# Mutations in a nanobody designed against NIF3

The target is NGG1p interacting factor NIF3 from Alteromonadales.

Target sequence: MKKLEFYVPKAHLEPVLDALFHAGAGRIGHYDRCCWYAEGMGQFRPIEGADPYVHSGQQVHREPEFKVELVFQAALQTEVIAALKQAHPYETPAYQVLGIET

Starting nanobody, numbered sequentially along the chain: EVQLLESGGGEVQPGGSLRLSCAASGFTSIPSAMSWYRQAPGKQREWVSTIKRNGVTLYAESVKGRFTISRDNAKNTLYLQMSSLRAEDTAVYYCAALRQRGGTPFGIFYWGQGTLVTVKP

This is the structural model for those sequences.
Amino acid sequence: MKKLEFYVPKAHLEPVLDALFHAGAGRIGHYDRCCWYAEGMGQFRPIEGADPYVHSGQQVHREPEFKVELVFQAALQTEVIAALKQAHPYETPAYQVLGIET
Amino acid sequence: EVQLLESGGGEVQPGGSLRLSCAASGFTSIPSAMSWYRQAPGKQREWVSTIKRNGVTLYAESVKGRFTISRDNAKNTLYLQMSSLRAEDTAVYYCAALRQRGGTPFGIFYWGQGTLVTVKP
Repeated sequence: MKKLEFYVPKAHLEPVLDALFHAGAGRIGHYDRCCWYAEGMGQFRPIEGADPYVHSGQQVHREPEFKVELVFQAALQTEVIAALKQAHPYETPAYQVLGIET
Repeated sequence: EVQLLESGGGEVQPGGSLRLSCAASGFTSIPSAMSWYRQAPGKQREWVSTIKRNGVTLYAESVKGRFTISRDNAKNTLYLQMSSLRAEDTAVYYCAALRQRGGTPFGIFYWGQGTLVTVKP
């Protein structure tokens, strides 16, 4: 079993979830479409090399986003990650895959 | 200063077509994604379509097959070709640009002012 953690803007939460469930993620016994999510606040400060129009005076930026967690069978990892990258509005989505024991 | 300016909205009969434009300025590089959103009176703003920097296009189910998103990188202009328009497509349409740092949980959204599309009943 593997766990996927990723971050997504609110407007794209449902389309990304649908793609992941279609790829077979989020199945636990006799339940499908299983996930957990919460709205949170992402934070960053641009440093040297960042886009100069994104930061002026090196201020901290805060942006609301959802953190999403779900599990999937390890054999599906390639399909699940491909579905995430295809459906996610970011070109390079932030995500982690963790091995878990249940 | 980053600016997004929509145009091309107007009134149209059911089954008609419109082409929306969004002129982008003030970006030093092509945004990670550009998108169209819409908001009908009394409803939440909803996602319509996205084009990623790598050319991948994504559509909401409600518009798939009827709308086409495209981008002219030389002109920094985003387009939405709308056809087979229906009354439920009536909304203010917003252009959005997304700048993202790869591998991070966040990005910065830039929004236009919107352009009204009205499909007569």

All structures and binding outcomes described here come from computational prediction, and none has been measured.

## 1. S32V/Q100E/R101F

In the starting binder, Ser32 of CDR1 grazes target Glu91. In CDR3, Gln100 lies against target Tyr90 and Thr92, and Arg101 just reaches Ala50. The mutations are predicted to improve binding, and this design becomes the parent sequence.

Val32 now rests against target Glu91, and Phe101 against Phe44 and Val54. Glu100 hydrogen-bonds to the target backbone at Glu91 and Thr92, despite the like charge of Glu91. Added nonpolar contact and backbone bonding may both help, but their effects cannot be separated.

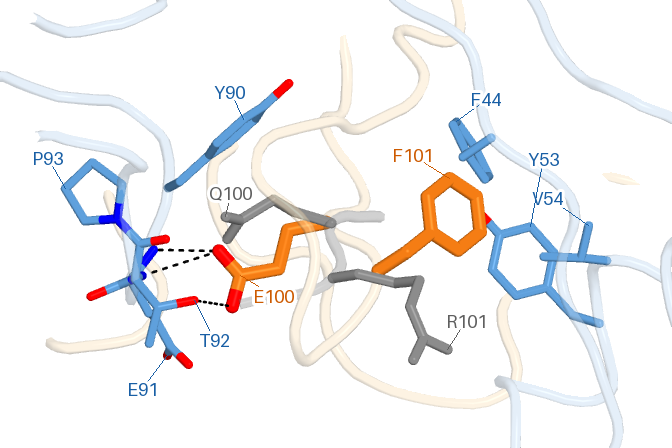
Q100E and R101F near target Phe44, Val54, Glu91 and Thr92, with old side chains gray, new ones orange and target residues blue. Here and below, any dashes link polar atoms that lie close in one sampled model; a bond that most other predictions lack is treated as absent in the text.

## 2. R53K/L58D

In CDR2, Arg53 forms a salt bridge with target Glu91, while Leu58 brushes Gln86 and Ala87. This pair is predicted to impair binding and is dropped. Lys53 touches Glu91 without the salt bridge, and Asp58 remains marginal. The lost charge pairing is a plausible cause, although the new acid may contribute.

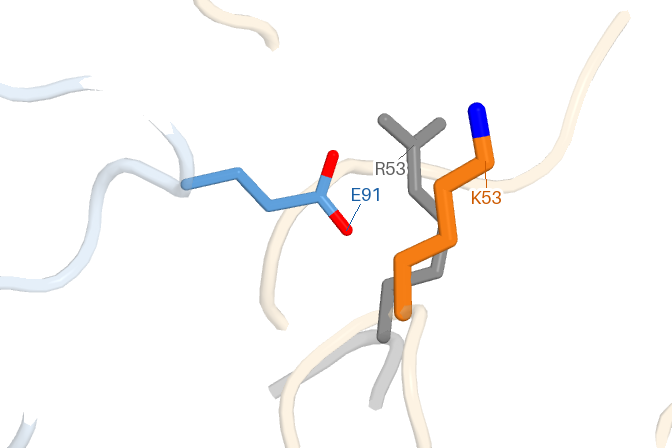
R53K beside target Glu91.

## 3. V56T/L98A/R99M

Val56 of CDR2 skims target Gln86. In CDR3, Leu98 covers target Pro89 and Tyr90, and Arg99 pairs with Asp51 and touches Tyr53. Predicted binding is essentially unchanged, so the parent sequence stays.

Ala98 keeps only slight contact and Met99 has no stable partner, while Val32 gains contact with target Tyr90. Neither the leucine packing nor this salt bridge appears essential here.

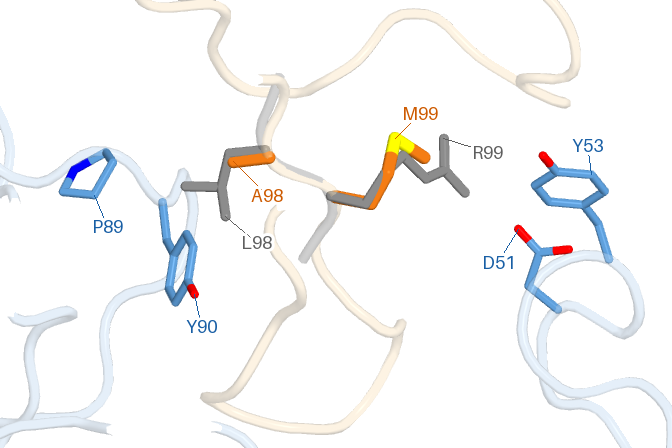
L98A and R99M with target Asp51, Tyr53, Pro89 and Tyr90.

## 4. V56Y/L98F/F101L

Binder Val56 sits near target Gln86, Leu98 meets Pro89 and Tyr90, and Phe101 meets Phe44 and Val54. The design is predicted to impair binding and is set aside. It yields no reliable bound arrangement, so contacts cannot show whether the added rings or the removed one are responsible.

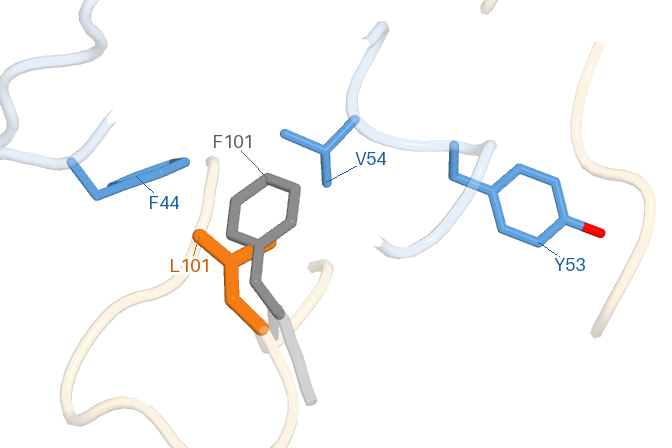
F101L with target Phe44, Tyr53 and Val54.

## 5. L98Y/F109S

Leu98 contacts target Pro89 and Tyr90, and Phe109, late in CDR3, lies over Pro9, Ala11 and His12. Replacing both is predicted to improve binding greatly, giving a new parent sequence.

Tyr98 keeps the leucine's partners and extends to target Pro9. Ser109 hydrogen-bonds to target Glu63 through both backbone and side chain, and framework Trp47 gains contact with His12. The mutations may be complementary, with tyrosine taking over Pro9 while serine satisfies a carboxylate.

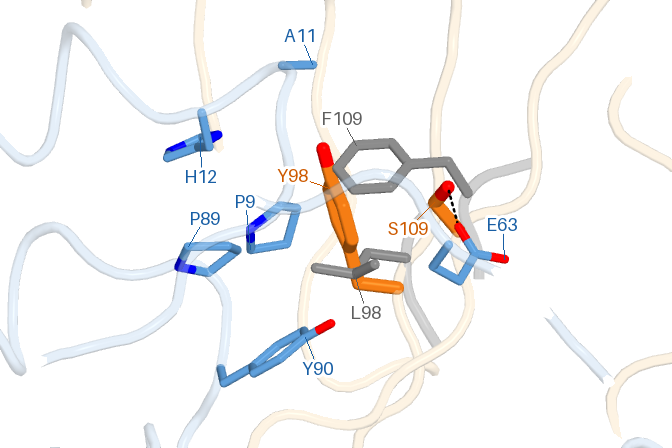
L98Y and F109S among target Pro9, His12, Glu63, Pro89 and Tyr90.

## 6. V32S/Y98L/E100Q

Three binder positions revert to their starting residues. Val32 contacts target Tyr90 and Glu91, Tyr98 spans Pro9, Pro89 and Tyr90, and Glu100 bonds to the backbone of Glu91 and Thr92. The reversions are predicted to impair binding sharply and are not kept.

Ser32 and Leu98 make only glancing contacts, and Gln100 bonds to Thr92 but not Glu91. A looser hold on this target loop probably accounts for the decline.

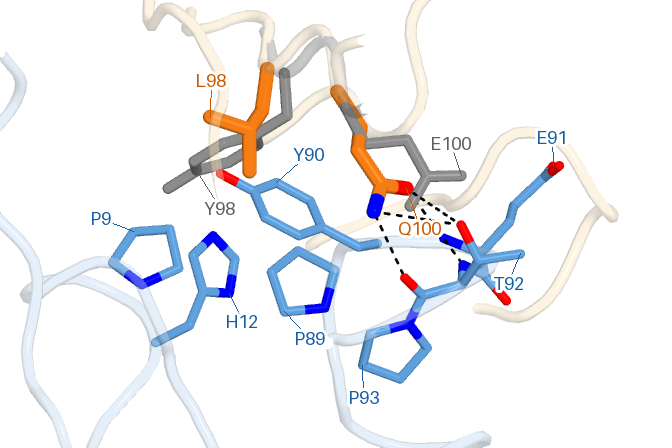
Y98L and E100Q with target Pro9, Pro89, Tyr90, Glu91 and Thr92.

## 7. V32S/F106R/S109H

Val32 adjoins target Tyr90 and Glu91, Phe106 of CDR3 covers the strand from Gly42 to Phe44, and Ser109 bonds to Glu63. These mutations are predicted to impair binding severely, and the parent sequence stands.

The binder shifts on the target. Ser32 loses its packing, Arg106 retains only Phe44, and His109 bonds to Glu63 and Tyr90 but lacks serine's backbone bond. Framework Tyr37 also releases target Ala11 and His12, suggesting disruption beyond the mutated sites.

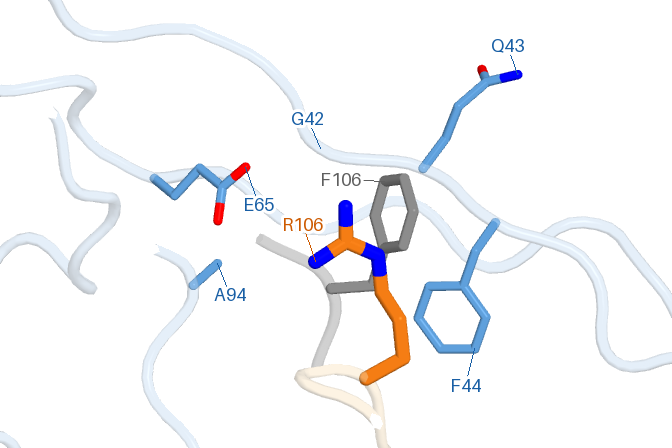
F106R with target Gly42, Gln43, Phe44 and Glu65.

## 8. K52Y/R53N

In CDR2, Lys52 hydrogen-bonds to the target backbone at Lys85, Gln86 and His88, and Arg53 pairs with Glu91. The changes are predicted to impair binding strongly and are discarded.

No dependable complex emerges. Lysine's ammonium group suits the carbonyls exposed at the end of a helix, and tyrosine is unlikely to replace it. However, Asn53 also gives up a charge, so either loss could matter.

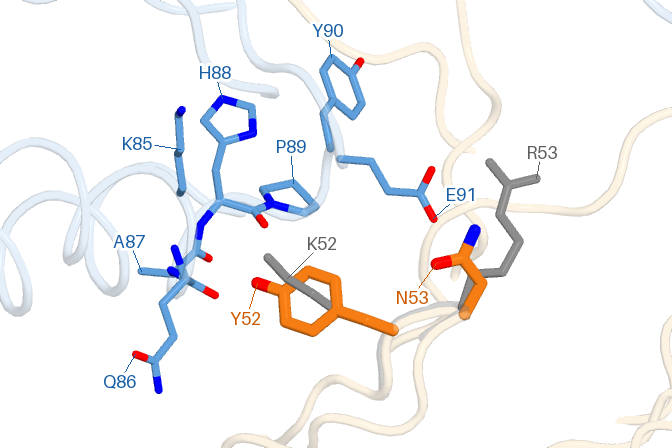
K52Y and R53N, laid onto the parent's pose, near target Lys85, Gln86, His88 and Glu91.

## 9. S35R/P105F/I108R

Ser35 of CDR1 grazes target His12. In CDR3, Pro105 touches target Tyr7, and Ile108 sits against Phe44, Val54 and His61. This design is predicted to impair binding markedly and is not retained. The binder cannot be placed with confidence. Crowding, or a charge on the largely nonpolar patch facing position 108, is a possible but untested explanation.

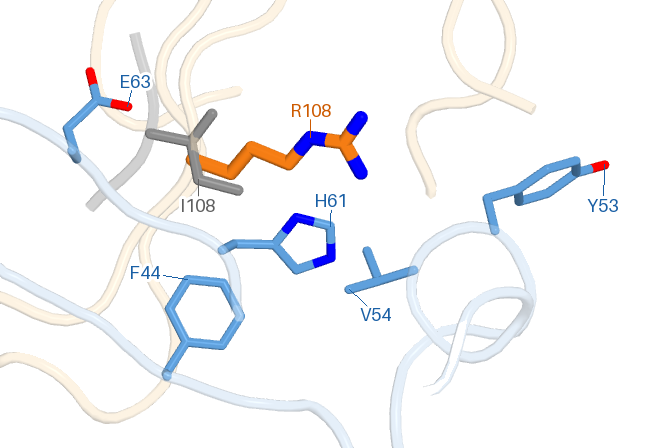
I108R with target Phe44, Val54, His61 and Glu63.

## 10. V32S/Y98L/R99E

Binder Val32 and Tyr98 together cover target Pro89 to Glu91, and Arg99 forms a salt bridge with Asp51. The combination is predicted to impair binding substantially, leaving the parent sequence in place.

Ser32 trades its packing for a bond to the Pro89 backbone, Leu98 keeps tyrosine's partners, and Glu99 has no lasting contact. Repulsion from target Asp51 may add to the cost of smaller side chains at 32 and 98.

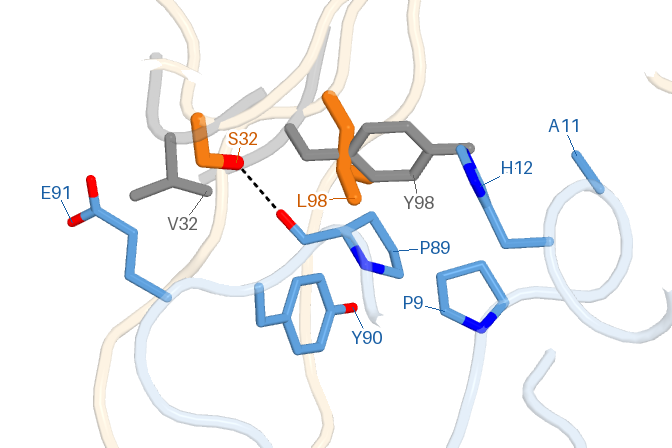
V32S and Y98L with target Pro9, Pro89, Tyr90 and Glu91.

## 11. V32S/R99E/S109N

In the parent sequence, Val32 meets target Tyr90 and Glu91, Arg99 pairs with Asp51, and Ser109 bonds to Glu63. Mutating all three is predicted to impair binding greatly, and the design is dropped.

Glu99 lies against target Pro52, while Ser32 and Asn109 scarcely reach the target. Asparagine is polar but does not reproduce the Glu63 bonds, which suggests that they depend on serine's geometry.

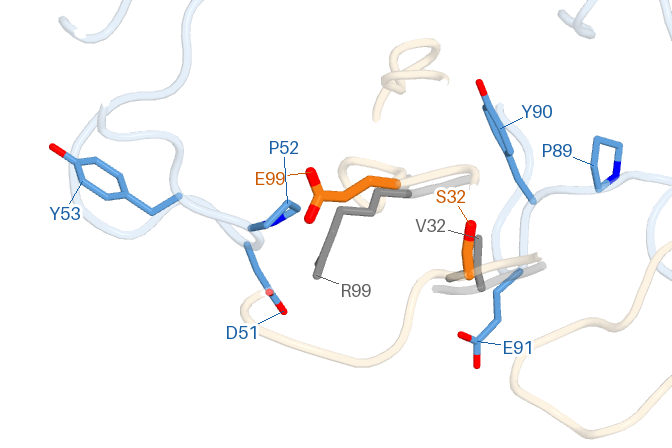
V32S and R99E with target Asp51, Pro52, Tyr90 and Glu91.

## 12. Y98L/R99E/F106H

Within CDR3, Tyr98 contacts target Pro9, Pro89 and Tyr90, Arg99 engages Asp51, and Phe106 lies along Gly42 to Phe44. These mutations are predicted to impair binding sharply and are not carried forward.

Leu98 holds the same partners, and His106 touches Gly42 and Phe44 while bonding to target Glu65. Glu99 loses the salt bridge. Because methionine was tolerated at 99 in design 3, an acid near Asp51 may be more costly than simply losing the bridge, though its effect is not isolated.

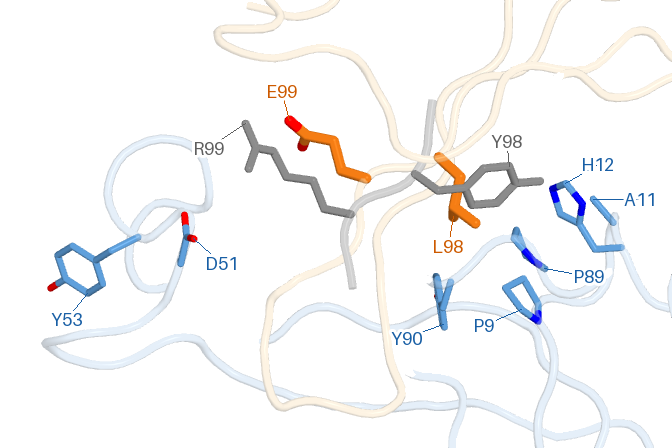
Y98L and R99E near target Pro9, Asp51, Tyr53, Pro89 and Tyr90.

## 13. T50I/G102D/F106H

Thr50 of CDR2 brushes target His12, Gly102 of CDR3 brushes Thr92, and Phe106 covers Gly42 to Phe44. The design is predicted to improve binding and becomes the parent sequence.

Ile50 fits against target His12 and Pro89, whereas Asp102 finds no consistent partner. His106 stays on Gly42 and Phe44 and adds a hydrogen bond to target Glu65, and the Gly107 backbone regains a bond to target Tyr90. Fuller packing at 50 and a polar ring at 106 are both plausible contributors.

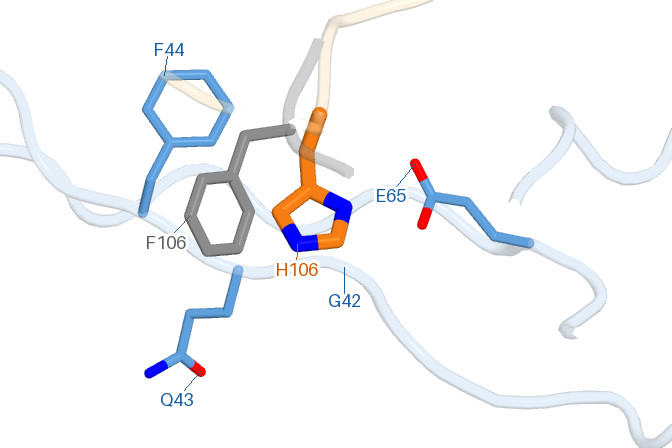
F106H with target Gly42, Gln43, Phe44 and Glu65.

## 14. Y98N/T104V

Tyr98 spans target Pro9, Pro89 and Tyr90, and Thr104, also in CDR3, skims Phe44. The pair is predicted to impair binding severely and is rejected.

Val104 gains contact with Phe44, but Asn98 only grazes its neighbors, and binder Trp47 and Ile50 lose their packing against target His12. Removal of the large ring probably outweighs the new contacts.

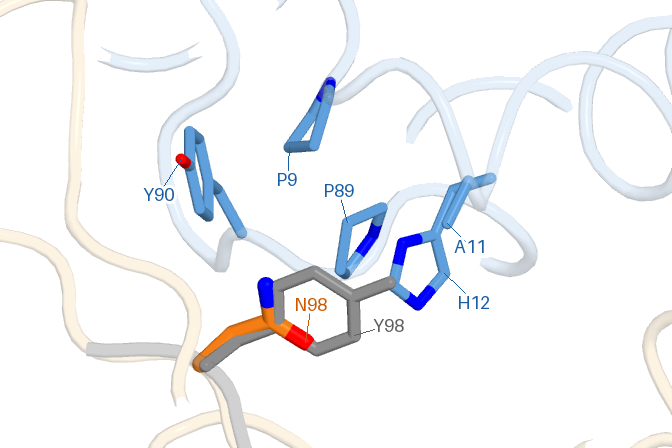
Y98N among target Pro9, Ala11, His12, Pro89 and Tyr90.

## 15. A33L/Y98L/E100S

Ala33 of CDR1 and Tyr98 both touch target Pro89, while Glu100 bonds to Glu91 and Thr92. Together the mutations are predicted to impair binding strongly, so the parent sequence is kept.

Leu33 reaches target His12, which Trp47 and Ile50 release, and Leu98 retains tyrosine's partners. Ser100 touches Tyr90 but loses the hydrogen bonds. Those missing bonds, perhaps with crowding near His12, offer a likely explanation.

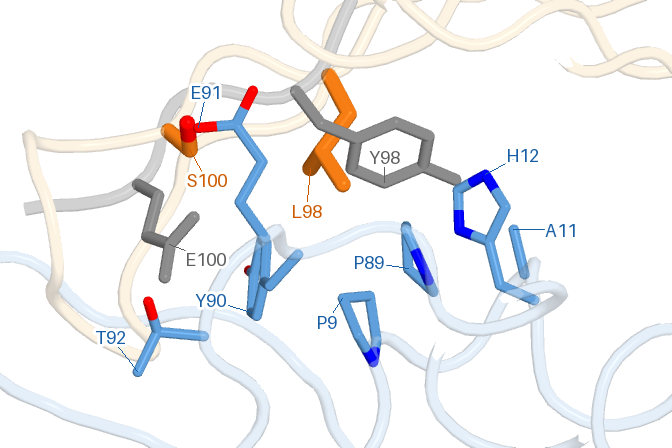
Y98L and E100S with target Pro9, His12 and Pro89 to Thr92.

## 16. S29T/R99K/I108L

Ser29 of CDR1 has no regular target contact. In the current parent sequence, Arg99 rests on target Tyr53, and Ile108 on Phe44 and His61. Binding is predicted to stay about the same, and the mutations are not adopted.

Thr29 remains free, Leu108 preserves isoleucine's contacts, and Lys99 keeps Tyr53 while pairing with Asp51. Binder His106 loses target Gly42 and Glu65, so gains and losses may cancel, or these contacts may count for little.

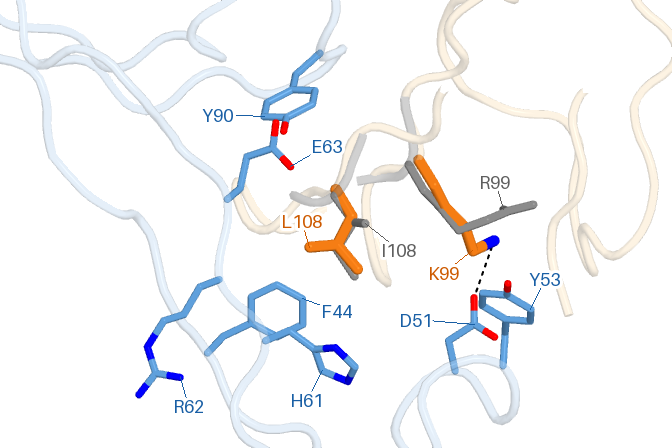
R99K and I108L with target Phe44, Asp51, Tyr53 and His61.

## 17. P105G/S109G

Binder Pro105 lightly touches target Ala94, and Ser109 bonds to Glu63. Glycine at both positions is predicted to impair binding markedly, and the design is set aside.

Gly105 makes only faint contacts, Gly109 loses Glu63, and Tyr98 slips off target Pro9. The lost hydrogen bonds and a more flexible CDR3 could each contribute.

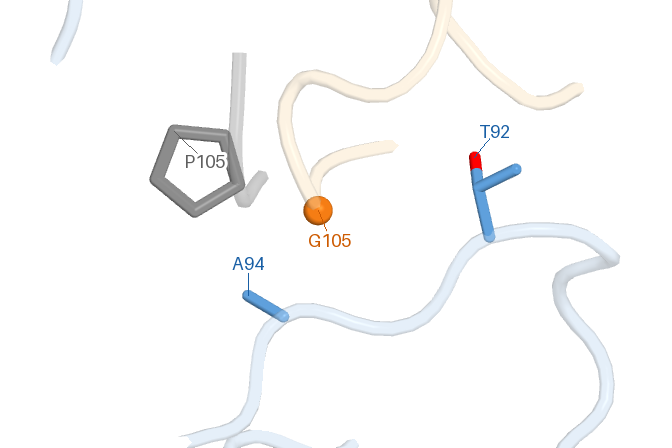
P105G near target Thr92 and Ala94.

## 18. F101R/S109E

Phe101 lies against target Phe44 and Val54, and Ser109 engages Glu63. The two mutations are predicted to impair binding greatly and are not kept.

Arg101 retains Phe44 but loses Val54. Glu109 gives up the Glu63 bonds and merely brushes target Pro9 and Ala11. The likely mismatches are a charge on a hydrophobic patch and an acid where a carboxylate needs a donor.

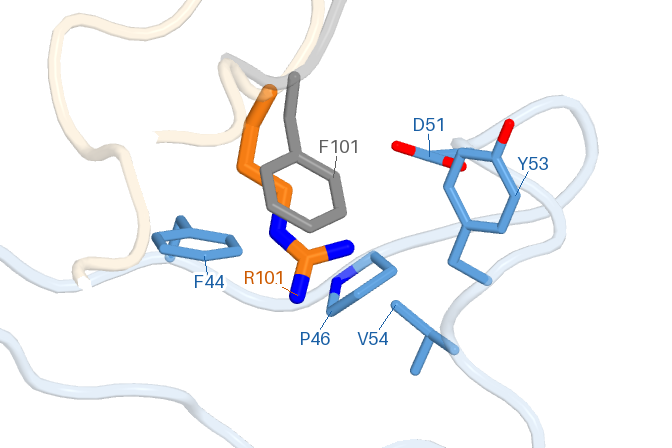
F101R with target Phe44, Pro46, Asp51, Tyr53 and Val54.

## Final design and target preferences

Design 13 is the best overall and is predicted to improve binding greatly over the starting nanobody. It carries S32V/T50I/L98Y/Q100E/R101F/G102D/F106H/F109S.

Final sequence: EVQLLESGGGEVQPGGSLRLSCAASGFTSIPVAMSWYRQAPGKQREWVSIIKRNGVTLYAESVKGRFTISRDNAKNTLYLQMSSLRAEDTAVYYCAAYREFDGTPHGISYWGQGTLVTVKP

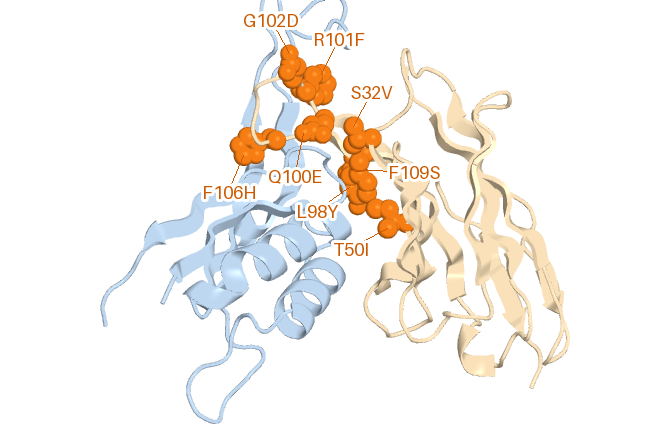
The final complex, with the target pale blue, the binder pale orange and side chains that differ from the start as orange spheres.

Every design changes several residues, so preferences at single positions are inferences. The predictions favor close coverage of the target's Pro89 to Thr92 loop. The binder supplies this with branched nonpolar side chains at 32 and 50, a tyrosine at 98 that also reaches Pro9, and a glutamate at 100 that bonds to the loop's backbone. They also favor keeping binder Lys52 at the target's helix end and Arg53 beside Glu91.

Around target Phe44, the favored binder residues are phenylalanine at 101, a ring such as histidine or phenylalanine at 106, and isoleucine or leucine at 108. Target Glu63 is best served by serine at 109, since every design that replaces it has much weaker predicted binding. Position 99 appears to accept arginine, lysine or methionine.

The predictions disfavor combinations that put an acid at 99 or 109, arginine at 101, 106 or 108, serine at 32, or a smaller residue in place of Tyr98.